The surface we are looking at belongs to HmoA, a heme-degrading monooxygenase from Actinomycetes. The binder covers a helical stretch rich in glutamate and arginine, with an exposed leucine and a histidine among the charges, and continues over a loop to a neighboring strand.

Here is the target: MTRPNAFRVTLRMQVHPGRGADFERAWYDGASVITGRPANLGQWLSASAEEPDIYYIVSDWTDEDSFRTYEQSEEHLEHRSKLHPYRLSGSMTTMHVRYAMTGAASLTAAGS

And here is our starting design, a minibinder of 78 residues: MSKYSPEAQEIMRELQRLLNSGQPMDRSLVFYKFHQLKKLGVDVEPLRKALAASASNPEKERAFLERAKRVIAELLGA

In silico complex, binder last:
């Protein structure tokens, strides 16, 4: 669950045409590398609603230093090696979460 | 004639595209490319250290980009 002052990392990634399903599987199969880190608050893989073959990977961390340590780790480098064959291009944007709020739909689902 | 393998040269060209893209740099991928070059015998440790030091520092990031573009071009053209 994202919280105030979380450090958010967004990767925009262009994937080779026709390789989207394989990319999604590779990402999902390696997901525990990220979520297993004590400082990881969560992550999401999203396909762009507007642009074919564009994906966004969002991950939230308790603090920037914890992400930067993971970023340089052998575990991360090995995880990226499994995703790289599918990638044409990409960029990274980082940000500090200032406010976090739970929407009514999430409260209803959690109460179910 | 380049002293680097065709594989290393291709990684260097990919780095050129990444560093010149005009998009916010995918730092994690650049770290990975440096790792690949190291495994192929290319000494990029000074660049890797500069990249690490540039986290959340626009001035150091700009300096890294300028230096990295120059060094990679020299490796490819040498």
């Amino acid at each position: 669950m994202t919280r105030p002052n979380a450090f958010r990392v967004t990767l925009r990634m262009q994937v080779h045409p026709g390789r989207g399903a394989d990319f999604e599987r590779a990402w999902y199969d390696g997901a525990s590398v990220i979520t297993g880190r004590p400082a990881n608050l969560g992550q999401w893989l999203s396909a762009s609603a507007e642009e074919p073959d564009i994906y966004y990977i969002v991950s939230d961390w308790t603090d920037e230093d914890s992400f930067r340590t993971y970023e340089q780790s052998e575990e991360h480098l090995e995880h990226r090696s499994k995703l790289h064959p599918y990638r044409l291009s990409g960029s990274m944007t980082t940000m500090h979460v200032r406010y976090a709020m739970t929407g009514a739909a999430s409260l209803t689902a959690a109460g179910s | 004639m380049s002293k680097y393998s065709p594989e290393a040269q291709e990684i260097m060209r990919e780095l050129q595209r990444l560093l010149n893209s005009g998009q916010p740099m995918d730092r994690s991928l650049v770290f990975y490319k440096f790792h690949q070059l190291k495994k192929l015998g290319v000494d990029v440790e000074p660049l890797r250290k500069a990249l690490a030091a540039s986290a959340s520092n626009p001035e150091k990031e700009r300096a890294f980009l300028e230096r990295a573009k120059r060094v990679i071009a020299e490796l490819l053209g040498a």

Nobody has measured affinity here, so every structure and outcome we discuss is a prediction.

The binder works mainly through its second helix. There, R27 and S28 meet target E71, L29 rests against target R87, and F31, Y32, K33 and H35 line the target from E71 to H84. In the preceding loop, binder P24 makes a backbone hydrogen bond with target M92, and D26 pairs with target R80 and R87. Farther along, binder A55 and S56 reach target R68 and E64, respectively. We build each mutant on the best design so far and compare the two.

## Mutant 1: D26S and A55H

We begin with two loop mutations, D26S and A55H, and predicted affinity decreases sharply. Binder D26 forms salt bridges with target R80 and R87, which a neutral serine cannot replace. Histidine, meanwhile, adds bulk where A55 lies against target R68. The mutant has no reliable modelled placement, and either change could be responsible. We keep the starting design.

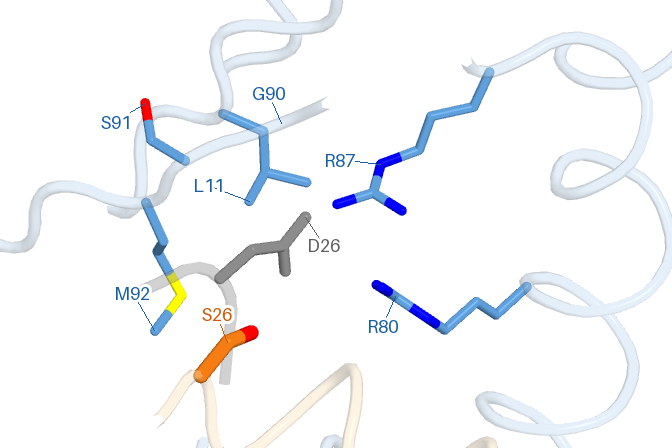
D26S is shown near target R80, R87 and S91, with the old side chain gray, the new one orange and target residues blue. Each close-up shows one of several predicted models, with close polar atoms joined by dashes; only those that persist from model to model count as bonds in the text.

## Mutant 2: M25F and D26S

Now D26S comes with M25F, and the pair is strongly disfavored by the calculation. Binder M25 only grazes target M92, while its neighbor again gives up the charge that suits both arginines. No dependable complex emerges. The shared serine is the natural suspect, although we never see it alone.

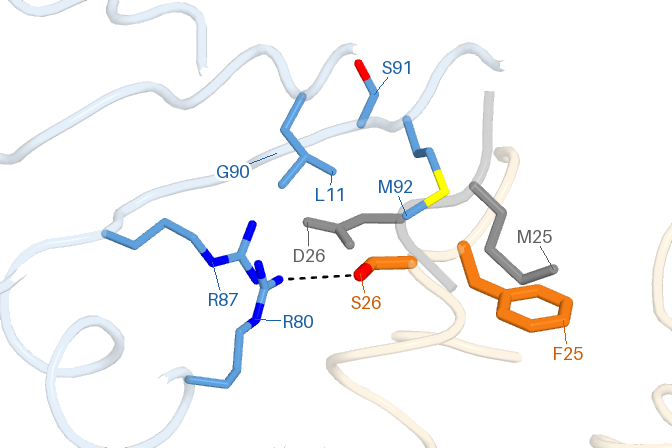
M25F and D26S appear beside target R80, R87 and M92.

## Mutant 3: S56R

With S56R alone, predicted affinity falls steeply. The binder's loop serine donates a hydrogen bond to target E64. You might expect arginine to suit a glutamate, yet the binder no longer settles into a clear position. Perhaps the side chain is too long for this spot, or its charge is unwelcome near target R68.

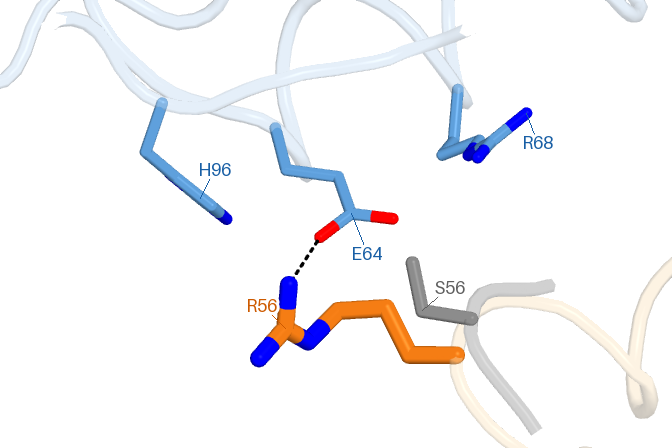
S56R is drawn with target E64 and R68.

## Mutant 4: P24F and R27Y

Next come P24F and R27Y, which the calculation strongly disfavors. Binder P24 sits against target S91 and probably stiffens its loop. R27 has mixed surroundings, with a salt bridge to target E71 but the like charge of target R68 nearby. Tyrosine removes the attraction along with the repulsion. Without a trustworthy structure, we cannot apportion the loss between the mutations.

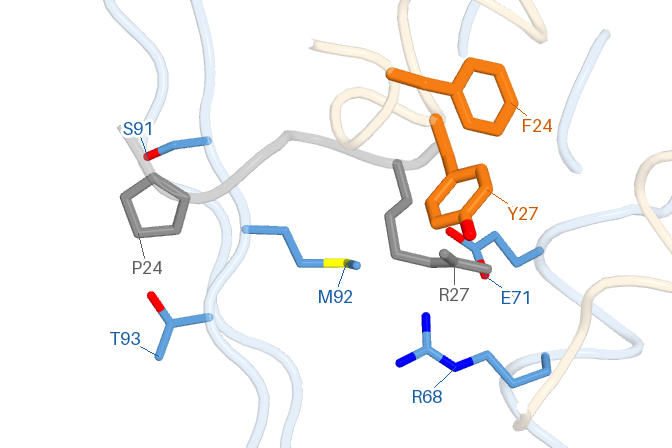
P24F and R27Y are shown with target R68, E71, S91 and M92.

## Mutant 5: F31S and S56K

Combining F31S with S56K brings a large decrease in predicted affinity. The ring of binder F31 covers target E71 and Q72, an area that serine is too small to fill. Lysine puts another long, positive side chain where S56 meets target E64. The binding arrangement is uncertain, and since arginine at 56 is damaging by itself, we cannot simply blame the missing ring.

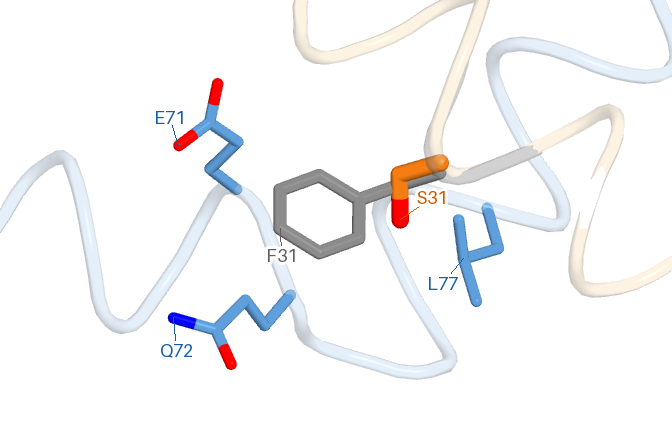
F31S is laid onto the earlier design's pose beside target E71, Q72 and L77.

## Mutant 6: E14V and M25L

E14V with M25L is heavily disfavored by the calculation, which finds no convincing way to seat the binder. E14, in the binder's first helix, has no lasting contact with the target, and M25 only brushes target M92. The contacts do not explain this result.

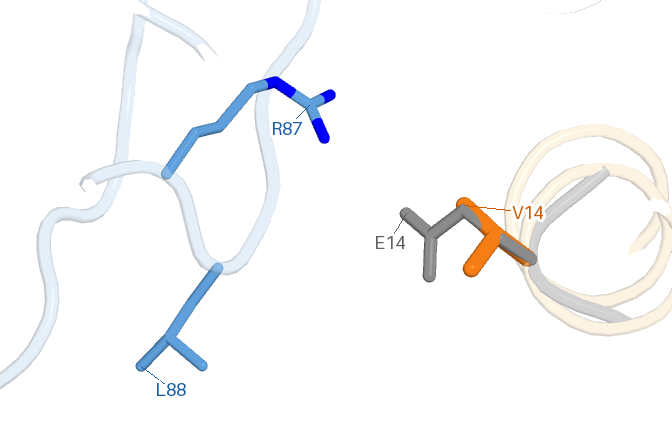
E14V is overlaid on the earlier design's pose, with target R87 and L88.

## Mutant 7: E14D

When we try E14D, predicted affinity is essentially unchanged. The side chain gets shorter and keeps its negative charge, and neither version steadily touches the target. That fits a conservative change outside the interface. The starting sequence remains the best design so far.

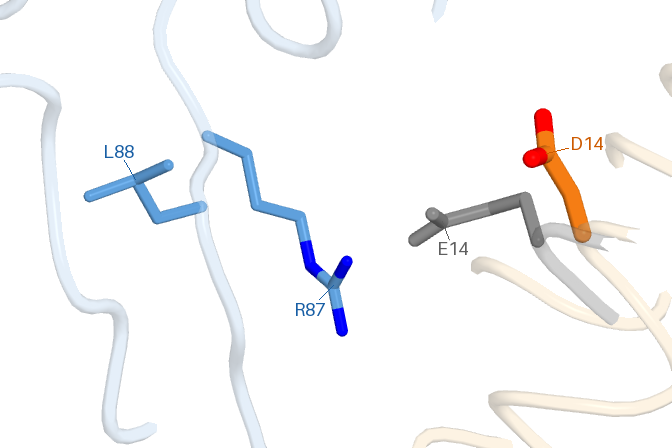
E14D is shown with target R87 and L88.

## Mutant 8: E14I and Y32R

Here we have E14I and Y32R, and predicted affinity drops a long way. Binder Y32 spreads its ring across target L77, S81 and H84. Arginine would trade that broad surface for a flexible chain and bring positive charge near target R80. This is a plausible cost, but the complex is unresolved, and position 14 also loses its charge.

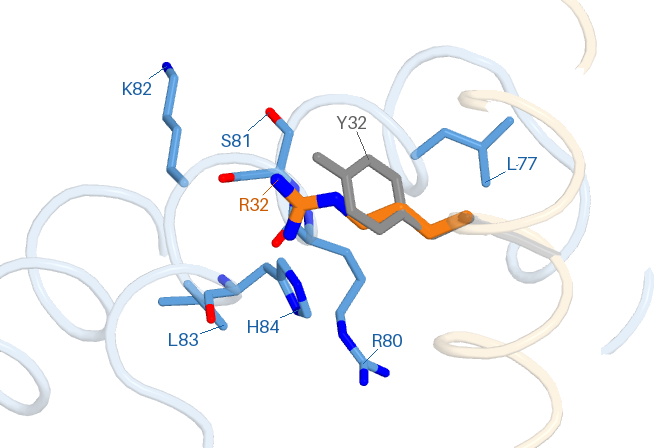
Y32R is superimposed on the earlier design's pose among target L77, R80, S81 and H84.

## Mutant 9: L18M and S28I

The pair L18M and S28I is disfavored by the calculation. Binder L18, in the first helix, hardly reaches target R87, whereas S28 hydrogen bonds to target E71. Isoleucine has no hydroxyl and needs more room, so it may fit this polar site poorly. We have no secure model of the mutant to check that against.

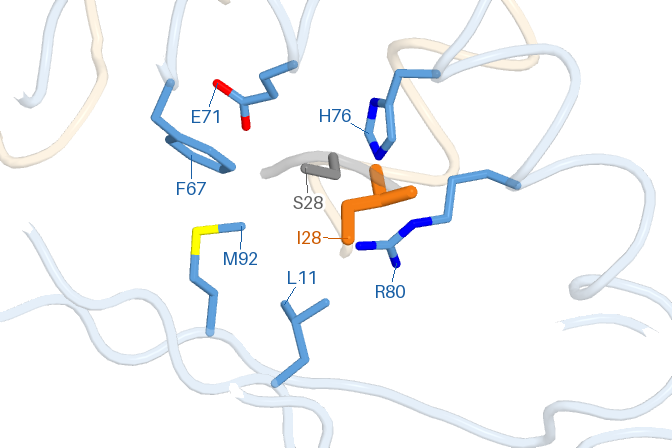
S28I appears among target E71, H76 and R80.

## Mutant 10: E14M and S28N

What about E14M with S28N? Predicted affinity decreases greatly, and the binder's placement is again unclear. Asparagine can form hydrogen bonds, but it is larger than the serine facing target E71, so size may matter at 28. However, every mutant with a hydrophobic residue at binder position 14 also fares badly, and we cannot separate those explanations.

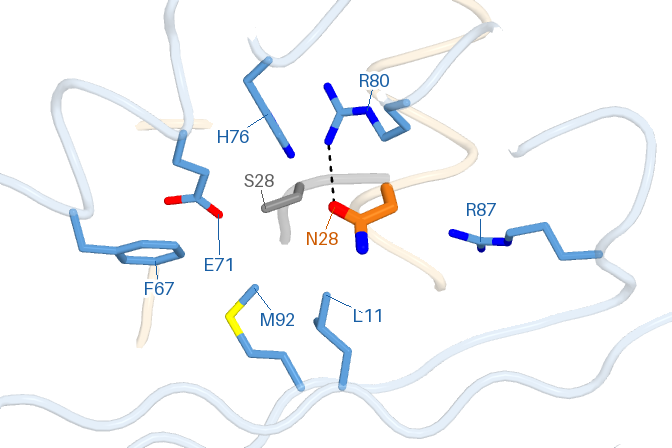
S28N is drawn with target E71, H76, R80 and M92.

## Mutant 11: K33Y and H35R

We now make K33Y and H35R in the second helix, and predicted affinity increases. Binder K33 offers a hydrogen bond to target H84; the tyrosine instead leans on that histidine and hydrogen bonds to target R87. At binder position 35, arginine keeps the contact with target L77 and adds salt bridges to target E74 and E78.

Notice how well arginine matches that site: its hydrocarbon stem can lie along the leucine while its charged tip reaches the glutamates. Both mutations may contribute, and we carry them forward together as the best design so far.

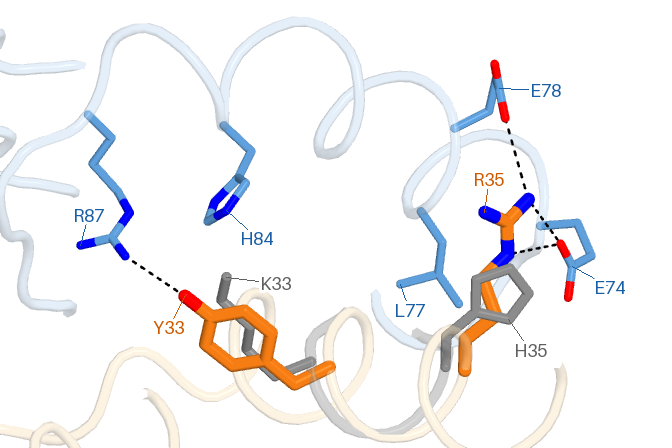
K33Y and H35R are shown with target E74, L77, E78, H84 and R87.

## Mutant 12: R35V and A52S

On that new background, R35V with A52S decreases predicted affinity. Valine loses the salt bridges to target E74 and E78 and scarcely reaches L77. In the binder's third helix, S52 gains a hydrogen bond to target Q72, which alanine only skims. The likely reading is that this bond cannot make up for the arginine, so we retain R35 and A52.

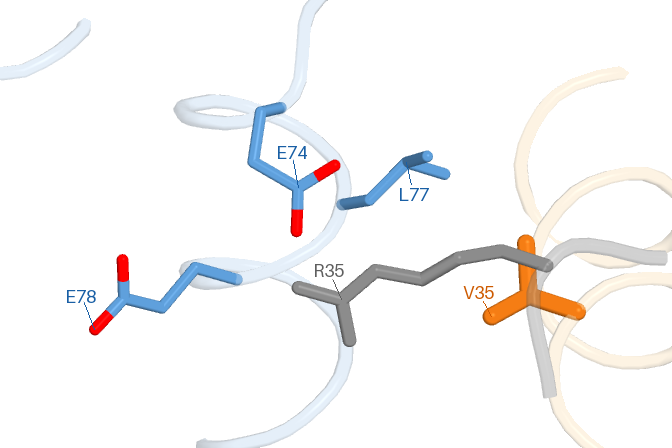
R35V appears opposite target E74, L77 and E78.

## Mutant 13: K38R

K38R leaves predicted affinity about where it is. Binder K38, in the second helix, has no steady partner on the target, while arginine forms a salt bridge with target E74. Why does that count for so little? Possibly an exposed ion pair adds little when R35 already engages the same glutamate. We keep the lysine.

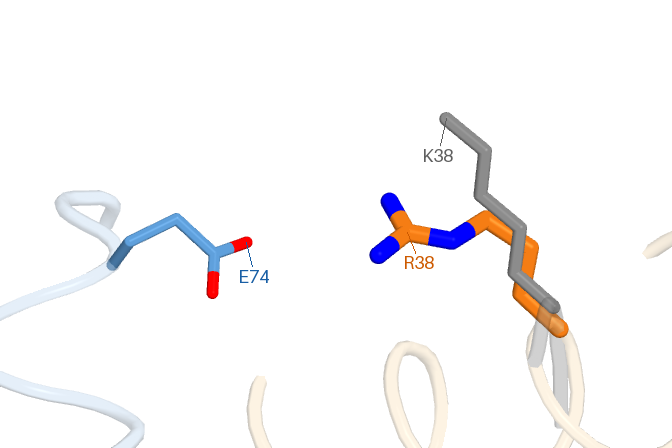
K38R is drawn beside target E74.

## Mutant 14: R48Q and A55E

R48Q together with A55E is strongly disfavored by the calculation. Binder R48 hydrogen bonds from the third helix to target Q72, and the shorter glutamine may not reach. A55 nestles against target R68, where a glutamate could find an opposite charge but would also be near target E64. No reliable bound structure tells us which matters, and neither mutation is kept.

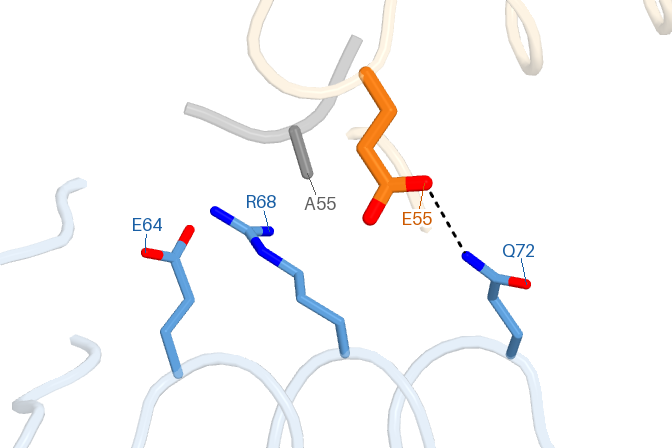
A55E is shown with target E64, R68 and Q72.

## Mutant 15: L29Y

The single mutation L29Y is favored by the calculation. Leucine at this position in the second helix contacts target R87. Tyrosine keeps that contact, extends across target R80 and H84, and hydrogen bonds to the histidine. Binder S28 also settles against target E71. A side chain with a polar tip seems to suit these polar surroundings better than a purely hydrophobic one. Y29 joins Y33 and R35 in the best design so far.

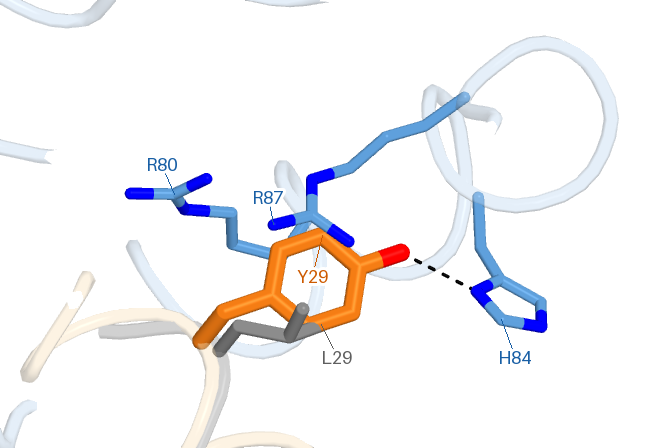
L29Y appears among target R80, H84 and R87.

## Mutant 16: Q23S and A52G

With Q23S and A52G, predicted affinity holds roughly steady. Before and after, binder position 23 only brushes target S91, and position 52 does the same with target Q72. Binder D26 loses some packing against target M92, with little apparent consequence. These look like peripheral positions, and we leave both mutations behind.

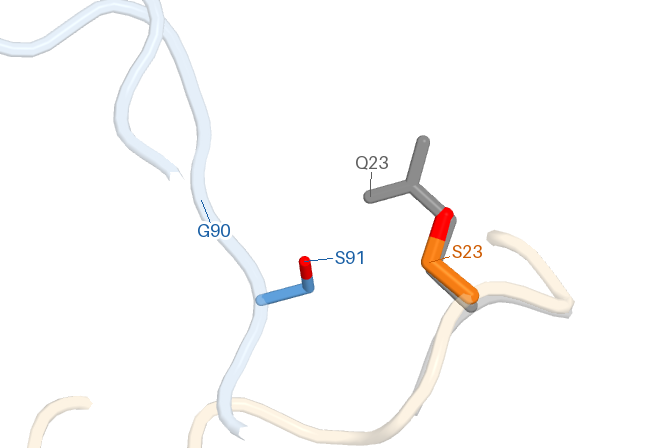
Q23S is drawn next to target G90 and S91.

## Mutant 17: M25F and Y29D

Next we combine M25F with Y29D, and predicted affinity increases. Aspartate gives up the tyrosine's packing and its hydrogen bond to target H84, forming salt bridges with target R80 and R87 instead. Those arginines now face both D26 and D29 of the binder.

The loop changes its grip too. The backbone hydrogen bond with target M92 passes from binder P24 to F25, and D26 trades its contact with M92 for packing and a backbone hydrogen bond at target G90. Binder R27 gains packing against target E71, while S28 loses a backbone hydrogen bond to it.

Better charge matching and better pairing with the strand could both contribute, so neither mutation gets sole credit. Seeing F25 accommodated here also adds to our suspicion of D26S in mutant 2. We carry F25 and D29 forward.

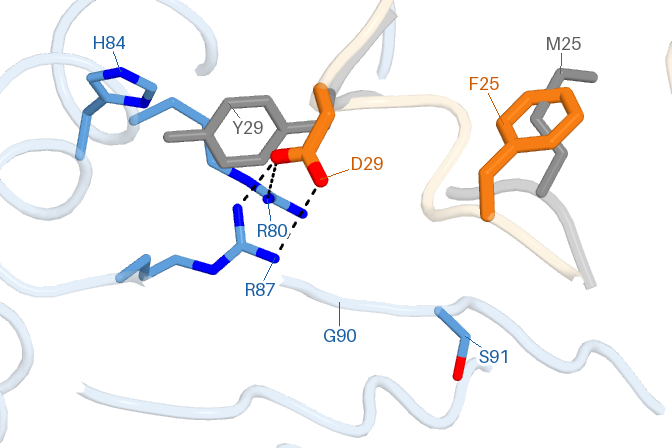
M25F and Y29D are shown with target R80, H84, R87, G90 and S91.

## Mutant 18: D26T and D29E

D26T with D29E produces a steep decrease in predicted affinity. Binder E29 preserves the salt bridges to target R80 and R87. T26 still lies against target G90 and S91, but loses its own salt bridges and the backbone bond to G90.

The disruption spreads: binder F25 loses its backbone bond to target M92, R27 its packing there, and S28 its hydrogen bond to target R80. New contacts from binder R35 to target E74 and from S56 to target R68 do not compensate. Losing D26 is the likelier cause, although the longer side chain at 29 could also shift the loop. We discard both mutations.

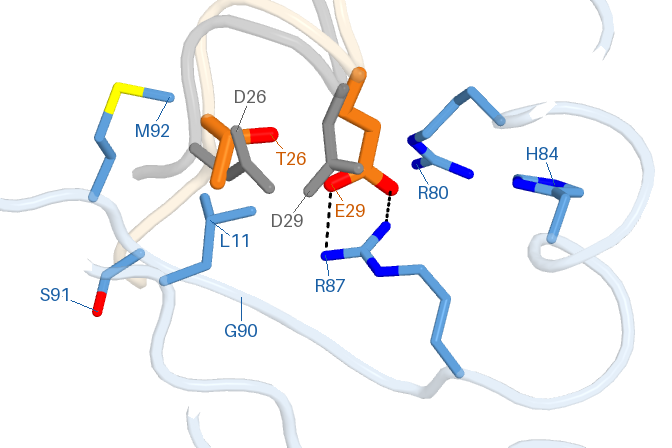
D26T and D29E appear with target R80, R87, G90, S91 and M92.

## What this target wants

The best design overall is mutant 17, which carries M25F, L29D, K33Y and H35R relative to the start. Its predicted affinity is far higher, and its interface is modelled with confidence.

Here is its sequence: MSKYSPEAQEIMRELQRLLNSGQPFDRSDVFYYFRQLKKLGVDVEPLRKALAASASNPEKERAFLERAKRVIAELLGA

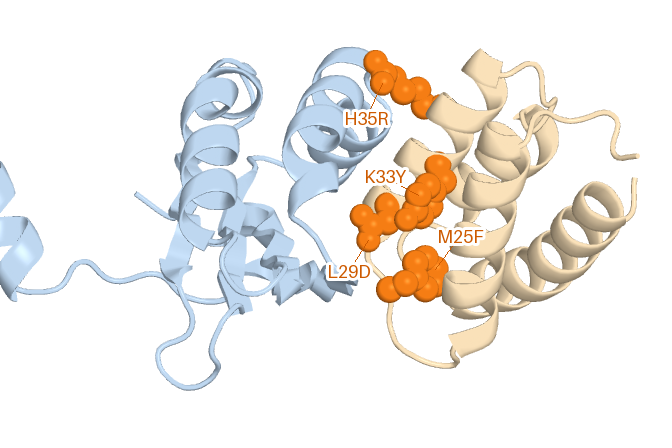
The whole final complex is shown with the target pale blue, the binder pale orange and the side chains that differ from the start as orange spheres.

The predictions favor a binder that answers each charged patch locally. Target R80 and R87 are best met by aspartates at binder positions 26 and 29, while the backbone at 25 and 26 pairs with target M92 and G90. Target E74 and E78 call for a long, positive side chain at binder position 35, where arginine also covers target L77.

Between these patches, the favored design uses aromatic rings: F31 against target E71, Q72 and L77, Y32 against target R80, S81 and H84, and Y33 against target H84. It keeps R27 for target E71 and R48 for target Q72, along with small side chains at S28, A55 and S56.

The predictions argue against a long, positive residue at binder position 56. With less certainty, because the mutations come in pairs, they also argue against removing the charge at 14, 26, 27 or 35, losing the rings at 31 and 32, and enlarging 28 or 55. An extra salt bridge at the rim makes little computed difference, so the priority is the core: acids facing target R80 and R87, arginine facing E74 and E78, and aromatic rings along the helix.